# Side-chain replacements in a minibinder against UPF0301 protein KR76_08035

The target was the bacterial UPF0301 protein KR76_08035.

Target sequence: MSSEVRALAPGQLLLAAPELLDPNFADTVVLLLDVNDDGALGVVLNRPTALPVAEVLGEWGDVVEEPELLFQGGPVSTDGALAVALAAPGGEQAAGFQPLWDRIGLLDLDTPRELVEGTVDRLRIFAGYAGWGAGQLQAEIAEGSWYVVPGHVEDVFLGDTRDLRRQVLRRQPGDLALHATRPSDPELN

Starting minibinder: RAFRAAYELDPERFSPRQRRLLRAGQRLFSPEVREALRAYFENKDPDDQEALAEFLRRALRRR

Backbone model:
Amino acid sequence: MSSEVRALAPGQLLLAAPELLDPNFADTVVLLLDVNDDGALGVVLNRPTALPVAEVLGEWGDVVEEPELLFQGGPVSTDGALAVALAAPGGEQAAGFQPLWDRIGLLDLDTPRELVEGTVDRLRIFAGYAGWGAGQLQAEIAEGSWYVVPGHVEDVFLGDTRDLRRQVLRRQPGDLALHATRPSDPELN
Amino acid sequence: RAFRAAYELDPERFSPRQRRLLRAGQRLFSPEVREALRAYFENKDPDDQEALAEFLRRALRRR
């Protein structure tokens, strides 16, 4: 039983436990975008693709945070893009921005680029997402599939996400920090 | 020890709030891009995914 499954909240990170071997989630860091009694929605932060945003979404390639690549956000609805944005101060009010927590929200990519200028500080675009039905995420946490930790804005827009899981684990108190020294990648000693 | 993965969840089972967020926030790629991405994501081998991404990038640029 995961002892501290308190209220889950947007902005927390789900860290895949080493025992979670599903190829869609092994070694992932998932950002919770929304969560309530009826389910949860998230995106995988640390799976960049090799596909430049400019090639698949044109003008948005100039706006996204480095690397300017499309990220694989999860296995659901991979034929669609979700844009996670950090609004500039005051930009939370702009058309096309759906606030989630703090200055993080979803940007409607059908919004004219001209209306976005100056309202968005950082942007990352994900193909697909992760979703859980009622009670499902809580059950997976209770079975030990995920560690739940606070997220930081810098986690969402990190340039080199290969080290994200380890960086997040190392800043945690107690036993979670020990997991940062046990790589899921065989190349780490 | 196989965990059920979230990707098997029917998206229509999300809460009304989550479905509204997805409608407002998710934009479908163009049909050509969707076909290319389907091939990319259905390949489960990471090495093949990287090679396929390079191939698809060239195909999407087509000149």

All structures and binding effects reported here, however plausible, were computed and not measured.

## Round 1: F14L

The F14L variant, built from the starting design, was predicted to be the stronger binder. In the binder's N-terminal loop, leucine lay against target Y129 and G131 just as phenylalanine had, suggesting that this spot did not need an aromatic ring. Binder Q18 gained a hydrogen bond to the backbone of target A40 and binder L60 reached target E55, while binder S15 lost its bond to target N36. These shifts did not clearly explain the gain. F14L was carried forward.

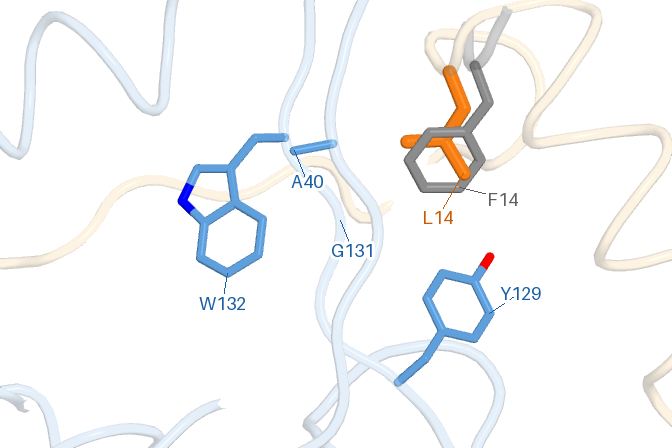
F14L beside target A40, Y129, G131 and W132, with the old side chain gray, the new one orange and target residues blue. The close-ups each come from a single predicted structure, whose polar contacts are dashed; some don't hold up in repeat predictions, and the text doesn't count them.

## Round 2: E8D+L56I+R63H

E8D+L56I+R63H left predicted binding about level with the best design so far. Loop residue E8 had touched target W132 and formed a backbone hydrogen bond with target G131; the shorter aspartate made no lasting contact. In helix 3, isoleucine preserved leucine's hydrophobic contact with target L51, and neither residue at binder position 63 engaged the target. The E8 contacts appeared dispensable, and the replacements were set aside.

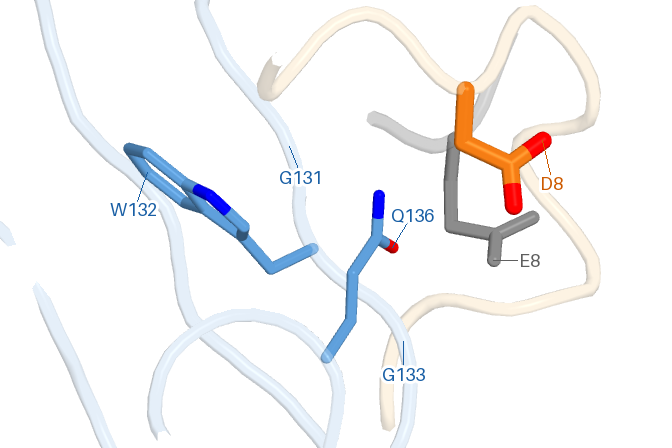
E8D near target G131, W132, G133 and Q136.

## Round 3: A2R+A6G

The model indicated that A2R+A6G left interface strength about unchanged. Binder A2 had touched target L21, whereas arginine found no stable partner. At binder position 6, backbone hydrogen bonds to target Q136 and E140 became bonds to W132 and E140, an interaction that needs no side chain. Neither loop replacement was kept.

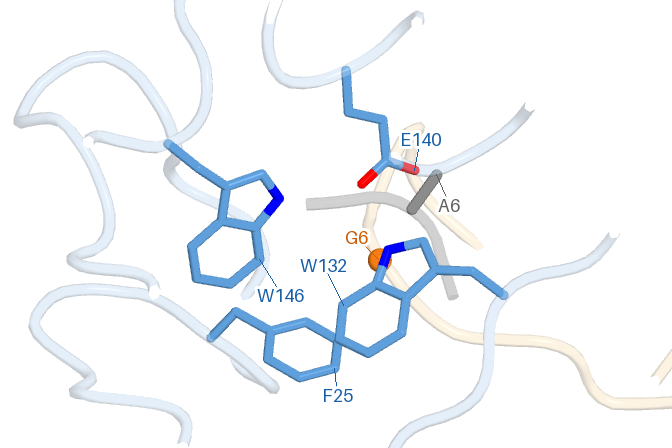
A6G near target F25, W132, E140 and W146, with the old binder laid onto the new pose.

## Round 4: L60W

The L60W variant was predicted to bind neither more nor less strongly than the best design so far. The larger ring in helix 3 retained the contact with target E55 and added G58. However, binder A53 lost target A50 and L51, and binder R57 lost its hydrogen bond to the A50 backbone. Gains and losses may have cancelled, and L60 stayed.

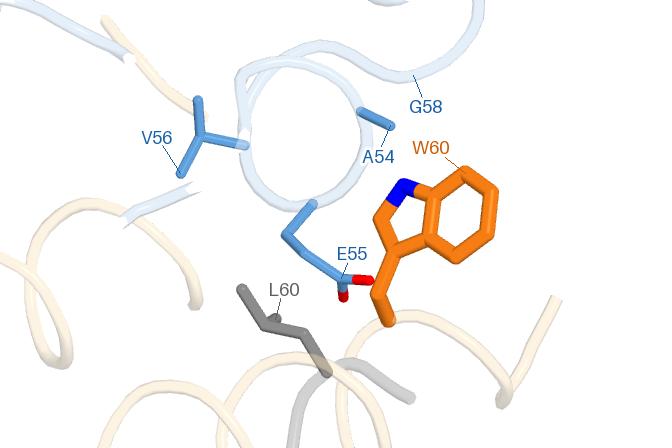
L60W beside target A54, E55, V56 and G58.

## Round 5: L22I

L22I made the binder neither more nor less potent in the prediction. This helix 1 position sat against a hydrophobic patch formed by target L41, L82 and Y129. Isoleucine, equal to leucine in size and similarly nonpolar, reached the same residues, so the patch seemed to tolerate different branching. L22 was retained.

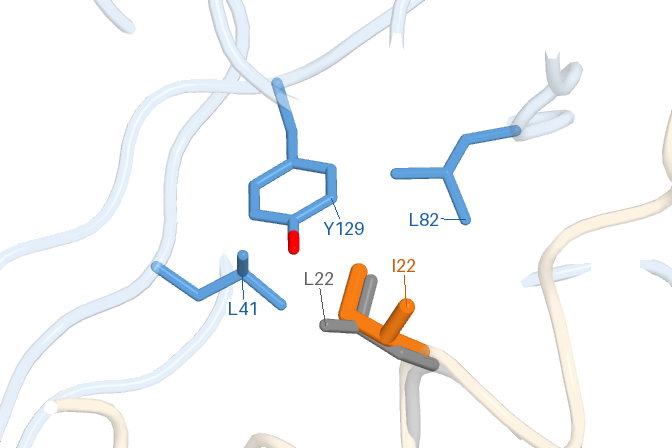
L22I against target L41, L82 and Y129.

## Round 6: L22A+R27W

According to the model, L22A+R27W greatly weakened the interface, and the variant could not be placed reliably on the target. Alanine removed most of the side chain that had covered target L41, L82 and Y129. Binder loop residue R27 had formed a salt bridge with target D110, contacted L109, and hydrogen-bonded to the backbones of A81 and L109; tryptophan could not supply its charge. Either change could have been responsible, and both were discarded.

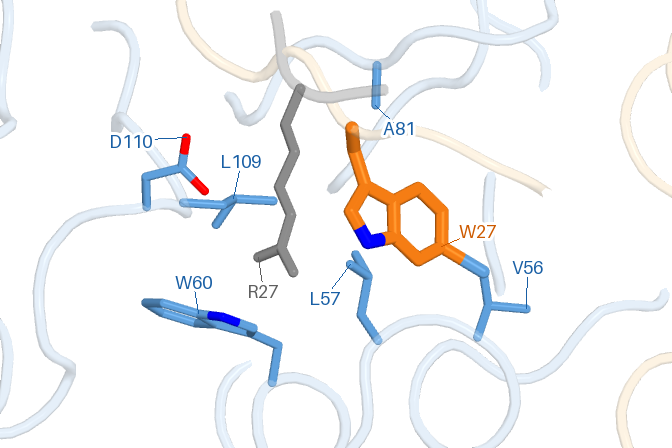
R27W with target V56, L57, W60, A81, L109 and D110.

## Round 7: L9F+R57I+L60W

Built from the best design so far, the L9F+R57I+L60W variant was predicted to be the stronger binder. Binder L9 had only grazed target V76, but phenylalanine rested against G131 and W132, a surface suited to a flat ring. In helix 3, isoleucine gave up R57's hydrogen bond to the target A50 backbone, kept P52 and added E55. Binder W60 now covered target L51 and V56 as well as E55.

Since L60W alone had been neutral, the gain probably required at least one of its companions, though their shares could not be separated. All three were carried forward.

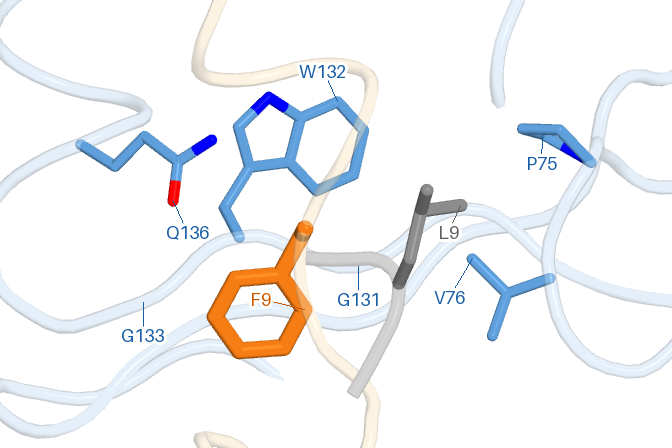
L9F near target P75, V76, G131, W132, G133 and Q136.

## Round 8: F41M+E50P+R63A

F41M+E50P+R63A rendered the binder far less potent in the prediction. In helix 2, F41 had fitted among target T49, Q72, T78 and A127; the slimmer methionine reached only T49 and Q72. Binder E50 had scarcely met target A50, and proline made no lasting contact, but it may have disturbed helix 3 because it lacks a backbone NH. Binder position 63 stayed unengaged. Both the lost ring and the proline were plausible causes, and the set was dropped.

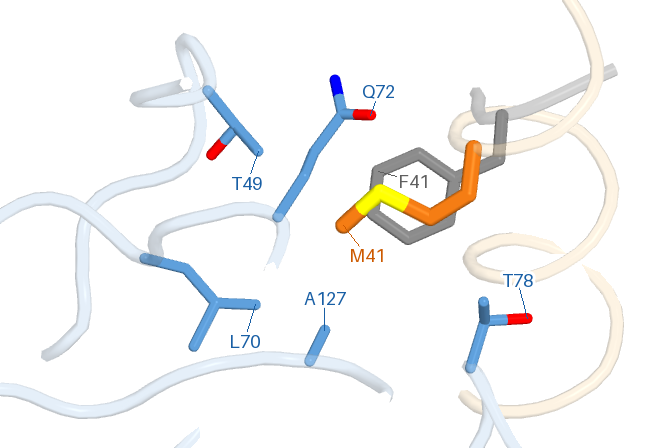
F41M among target T49, L70, Q72, T78 and A127.

## Round 9: F3M+L14R+R27H

The model had F3M+L14R+R27H weakening the interface severely, with no dependable bound arrangement. Binder F3 had contacted target L20 and E140, and methionine removed its ring. L14R put a charge where leucine had met hydrophobic target L41. Histidine, shorter than arginine and mostly neutral, was a poor candidate for the salt bridge to target D110. No single cause could be assigned, and none of these loop replacements was kept.

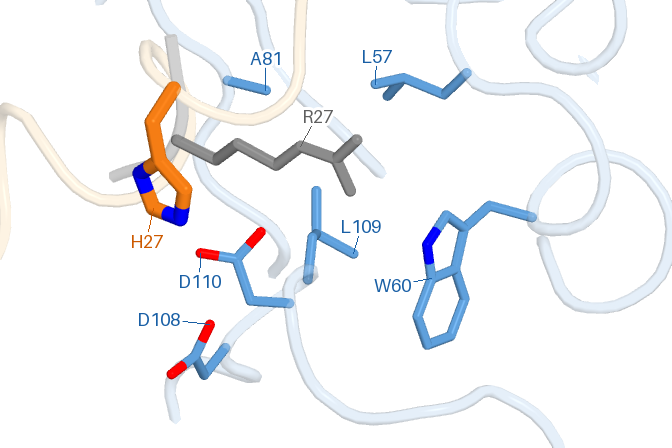
R27H near target L57, W60, A81, D108, L109 and D110, with the variant laid onto the earlier design's pose.

## Round 10: R4F+Y7P

The R4F+Y7P variant was predicted to bind more strongly than the best design so far. Binder R4 had held no lasting contact, whereas phenylalanine nestled among target L20, D22, F25, E140 and S145. Binder Y7 had only brushed target D22, and proline settled against target P75. Nearby, binder A5 and L14 gained target G131, and binder R13 hydrogen-bonded to target Q136, although a few contacts elsewhere lapsed.

The ring may have anchored the N-terminal loop while proline stiffened it, but neither was tested alone. Both were carried forward.

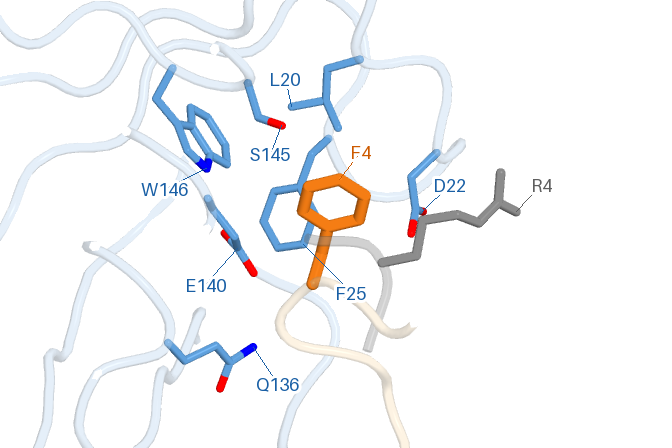
R4F among target L20, D22, F25, Q136, E140, S145 and W146, with the old binder laid onto the new pose.

## Round 11: A6F+L37V

A6F+L37V lowered the binder's predicted potency. Binder A6 had lightly touched target P75 and V76, while phenylalanine reached D22 and E140. Binder F4, A5 and P7 lost target D22, G131 and P75, respectively, suggesting that a second ring here crowded the loop. In helix 2, the shorter valine only skimmed target L70, which L37 had contacted firmly. Either effect could have mattered, and the pair was discarded.

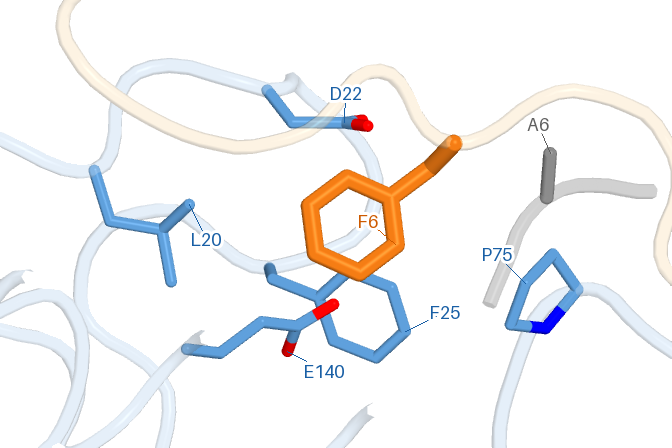
A6F near target L20, D22, F25, P75 and E140.

## Round 12: A2R+Q18T+L28P

In the model, A2R+Q18T+L28P weakened the interface. From helix 1, Q18 had hydrogen-bonded to target D34 and the backbones of G39 and A40. Threonine kept the D34 bond and touched target L41, but lost the backbone bonds, probably for lack of reach. Proline in the following loop loosened the contact that L28 had made with target D79. Binder position 2 made no lasting contact either way, leaving Q18T and L28P the likelier causes. The set was dropped.

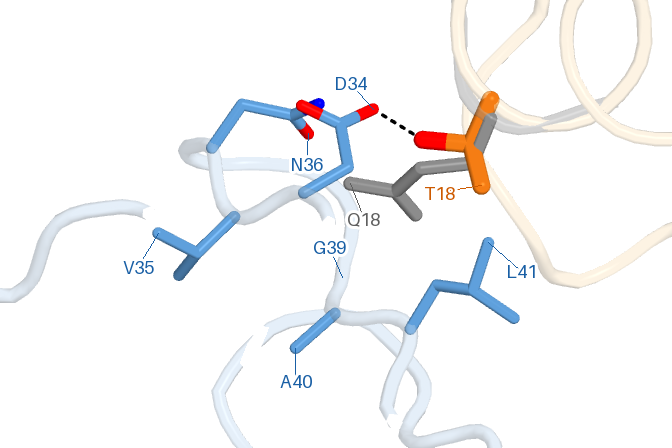
Q18T beside target D34, V35, N36, G39, A40 and L41.

## Round 13: A24R+G25F+K44R

The A24R+G25F+K44R variant was predicted to bind about as strongly as the best design so far. In helix 1, phenylalanine turned glycine's marginal contacts into closer ones with target Q98, L106, L107 and D108. Binder R24 stayed at the fringe near target Q98 and D108, as alanine had, and loop position 44 traded a glancing contact with target N24 for one with P23. There appeared to be room for a ring at position 25, but the contacts did not explain the lack of gain. Nothing was carried forward.

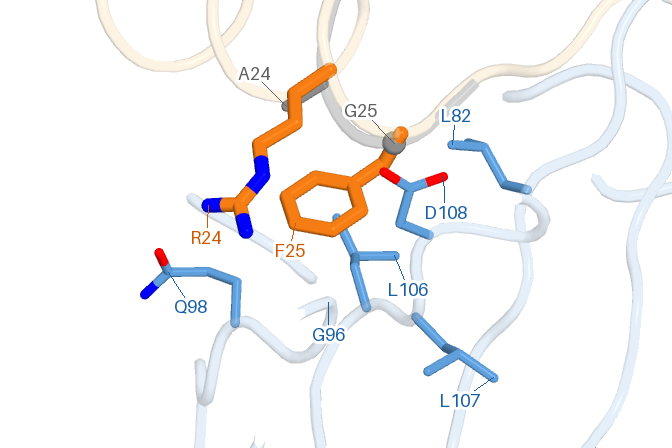
G25F and A24R near target L82, G96, Q98, L106, L107 and D108.

## Round 14: S15N+R17D+G25S

S15N+R17D+G25S made the binder much less potent in the prediction. Binder R17, in helix 1, had formed a salt bridge with target D34; aspartate lost it and brought a like charge to an acidic region. Asparagine lost the hydrogen bond from binder S15 to target N36 and the contact with D38. Serine at binder position 25 remained peripheral, like glycine. Charge reversal was the most plausible cause, though it was not isolated, and all three were discarded.

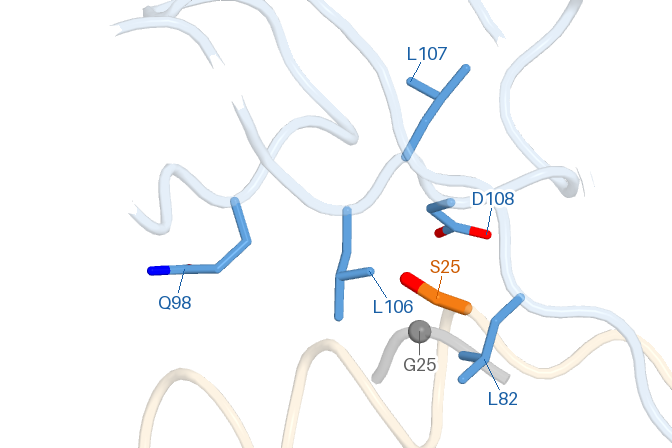
G25S near target L82, Q98, L106, L107 and D108.

## Round 15: L22T

The model showed L22T weakening the interface sharply. Threonine still met target L41 and Y129 but no longer reached L82, and binder A5 and P7 lost target G131 and P75. Because isoleucine had been tolerated, branching was unlikely to be the problem. More probably, the smaller, polar side chain underfilled the hydrophobic patch, which also fitted the result for the variant containing L22A. L22 was retained.

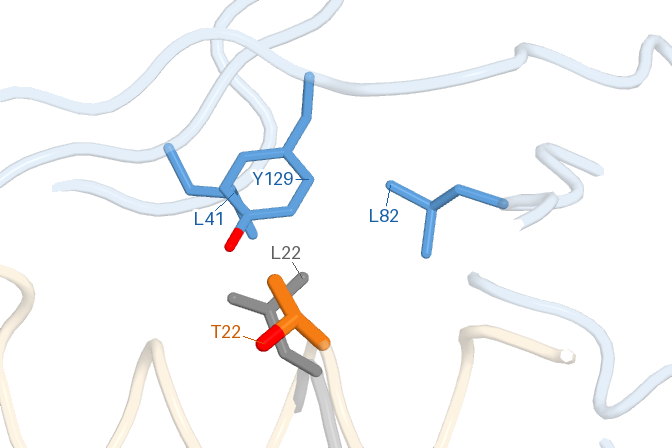
L22T against target L41, L82 and Y129.

## Final design

The best design overall came from round 10 and carried R4F+Y7P+L9F+F14L+R57I+L60W. It was predicted to bind far better than the start, with a confidently modelled interface.

Final sequence: RAFFAAPEFDPERLSPRQRRLLRAGQRLFSPEVREALRAYFENKDPDDQEALAEFLIRAWRRR

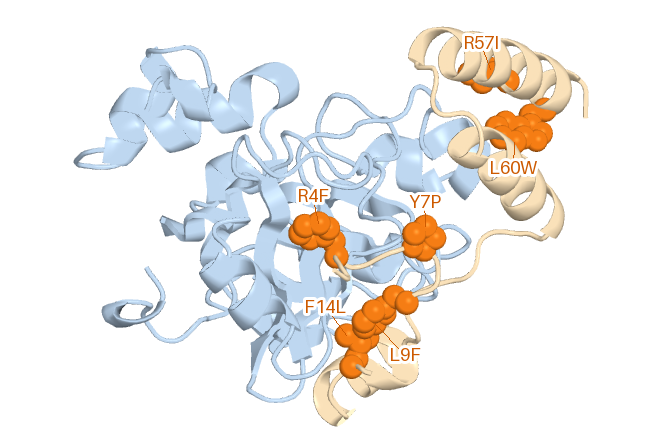
The final complex, with the target pale blue, the binder pale orange and side chains that differ from the start as orange spheres.

## What the target wants from a binder

The predictions favored a leucine-sized hydrophobe at binder position 22, against target L41, L82 and Y129; this was the clearest requirement from single replacements. Leucine was also preferred to phenylalanine at position 14.

Evidence from combined replacements favored an N-terminal loop with aromatic F4 near target L20 and F25, P7 against target P75, and aromatic F9 against target G131 and W132. It also supported nonpolar I57 and W60 along target L51 to V56, L37 against target L70, and the F41 ring beside target T78 and A127. Binder F29 contacted target L57, L70 and A127 in both the starting and final designs but was never varied.

Among polar contacts, the predictions favored positive charges at binder positions 17 and 27, facing target D34 and D110, and the long amide of Q18 reaching the target G39 and A40 backbones. They argued against small or polar residues at position 22 and, less certainly, against an acid at 17, a charge at 14, a bulky ring at 6 beside F4, and proline at 28 or 50.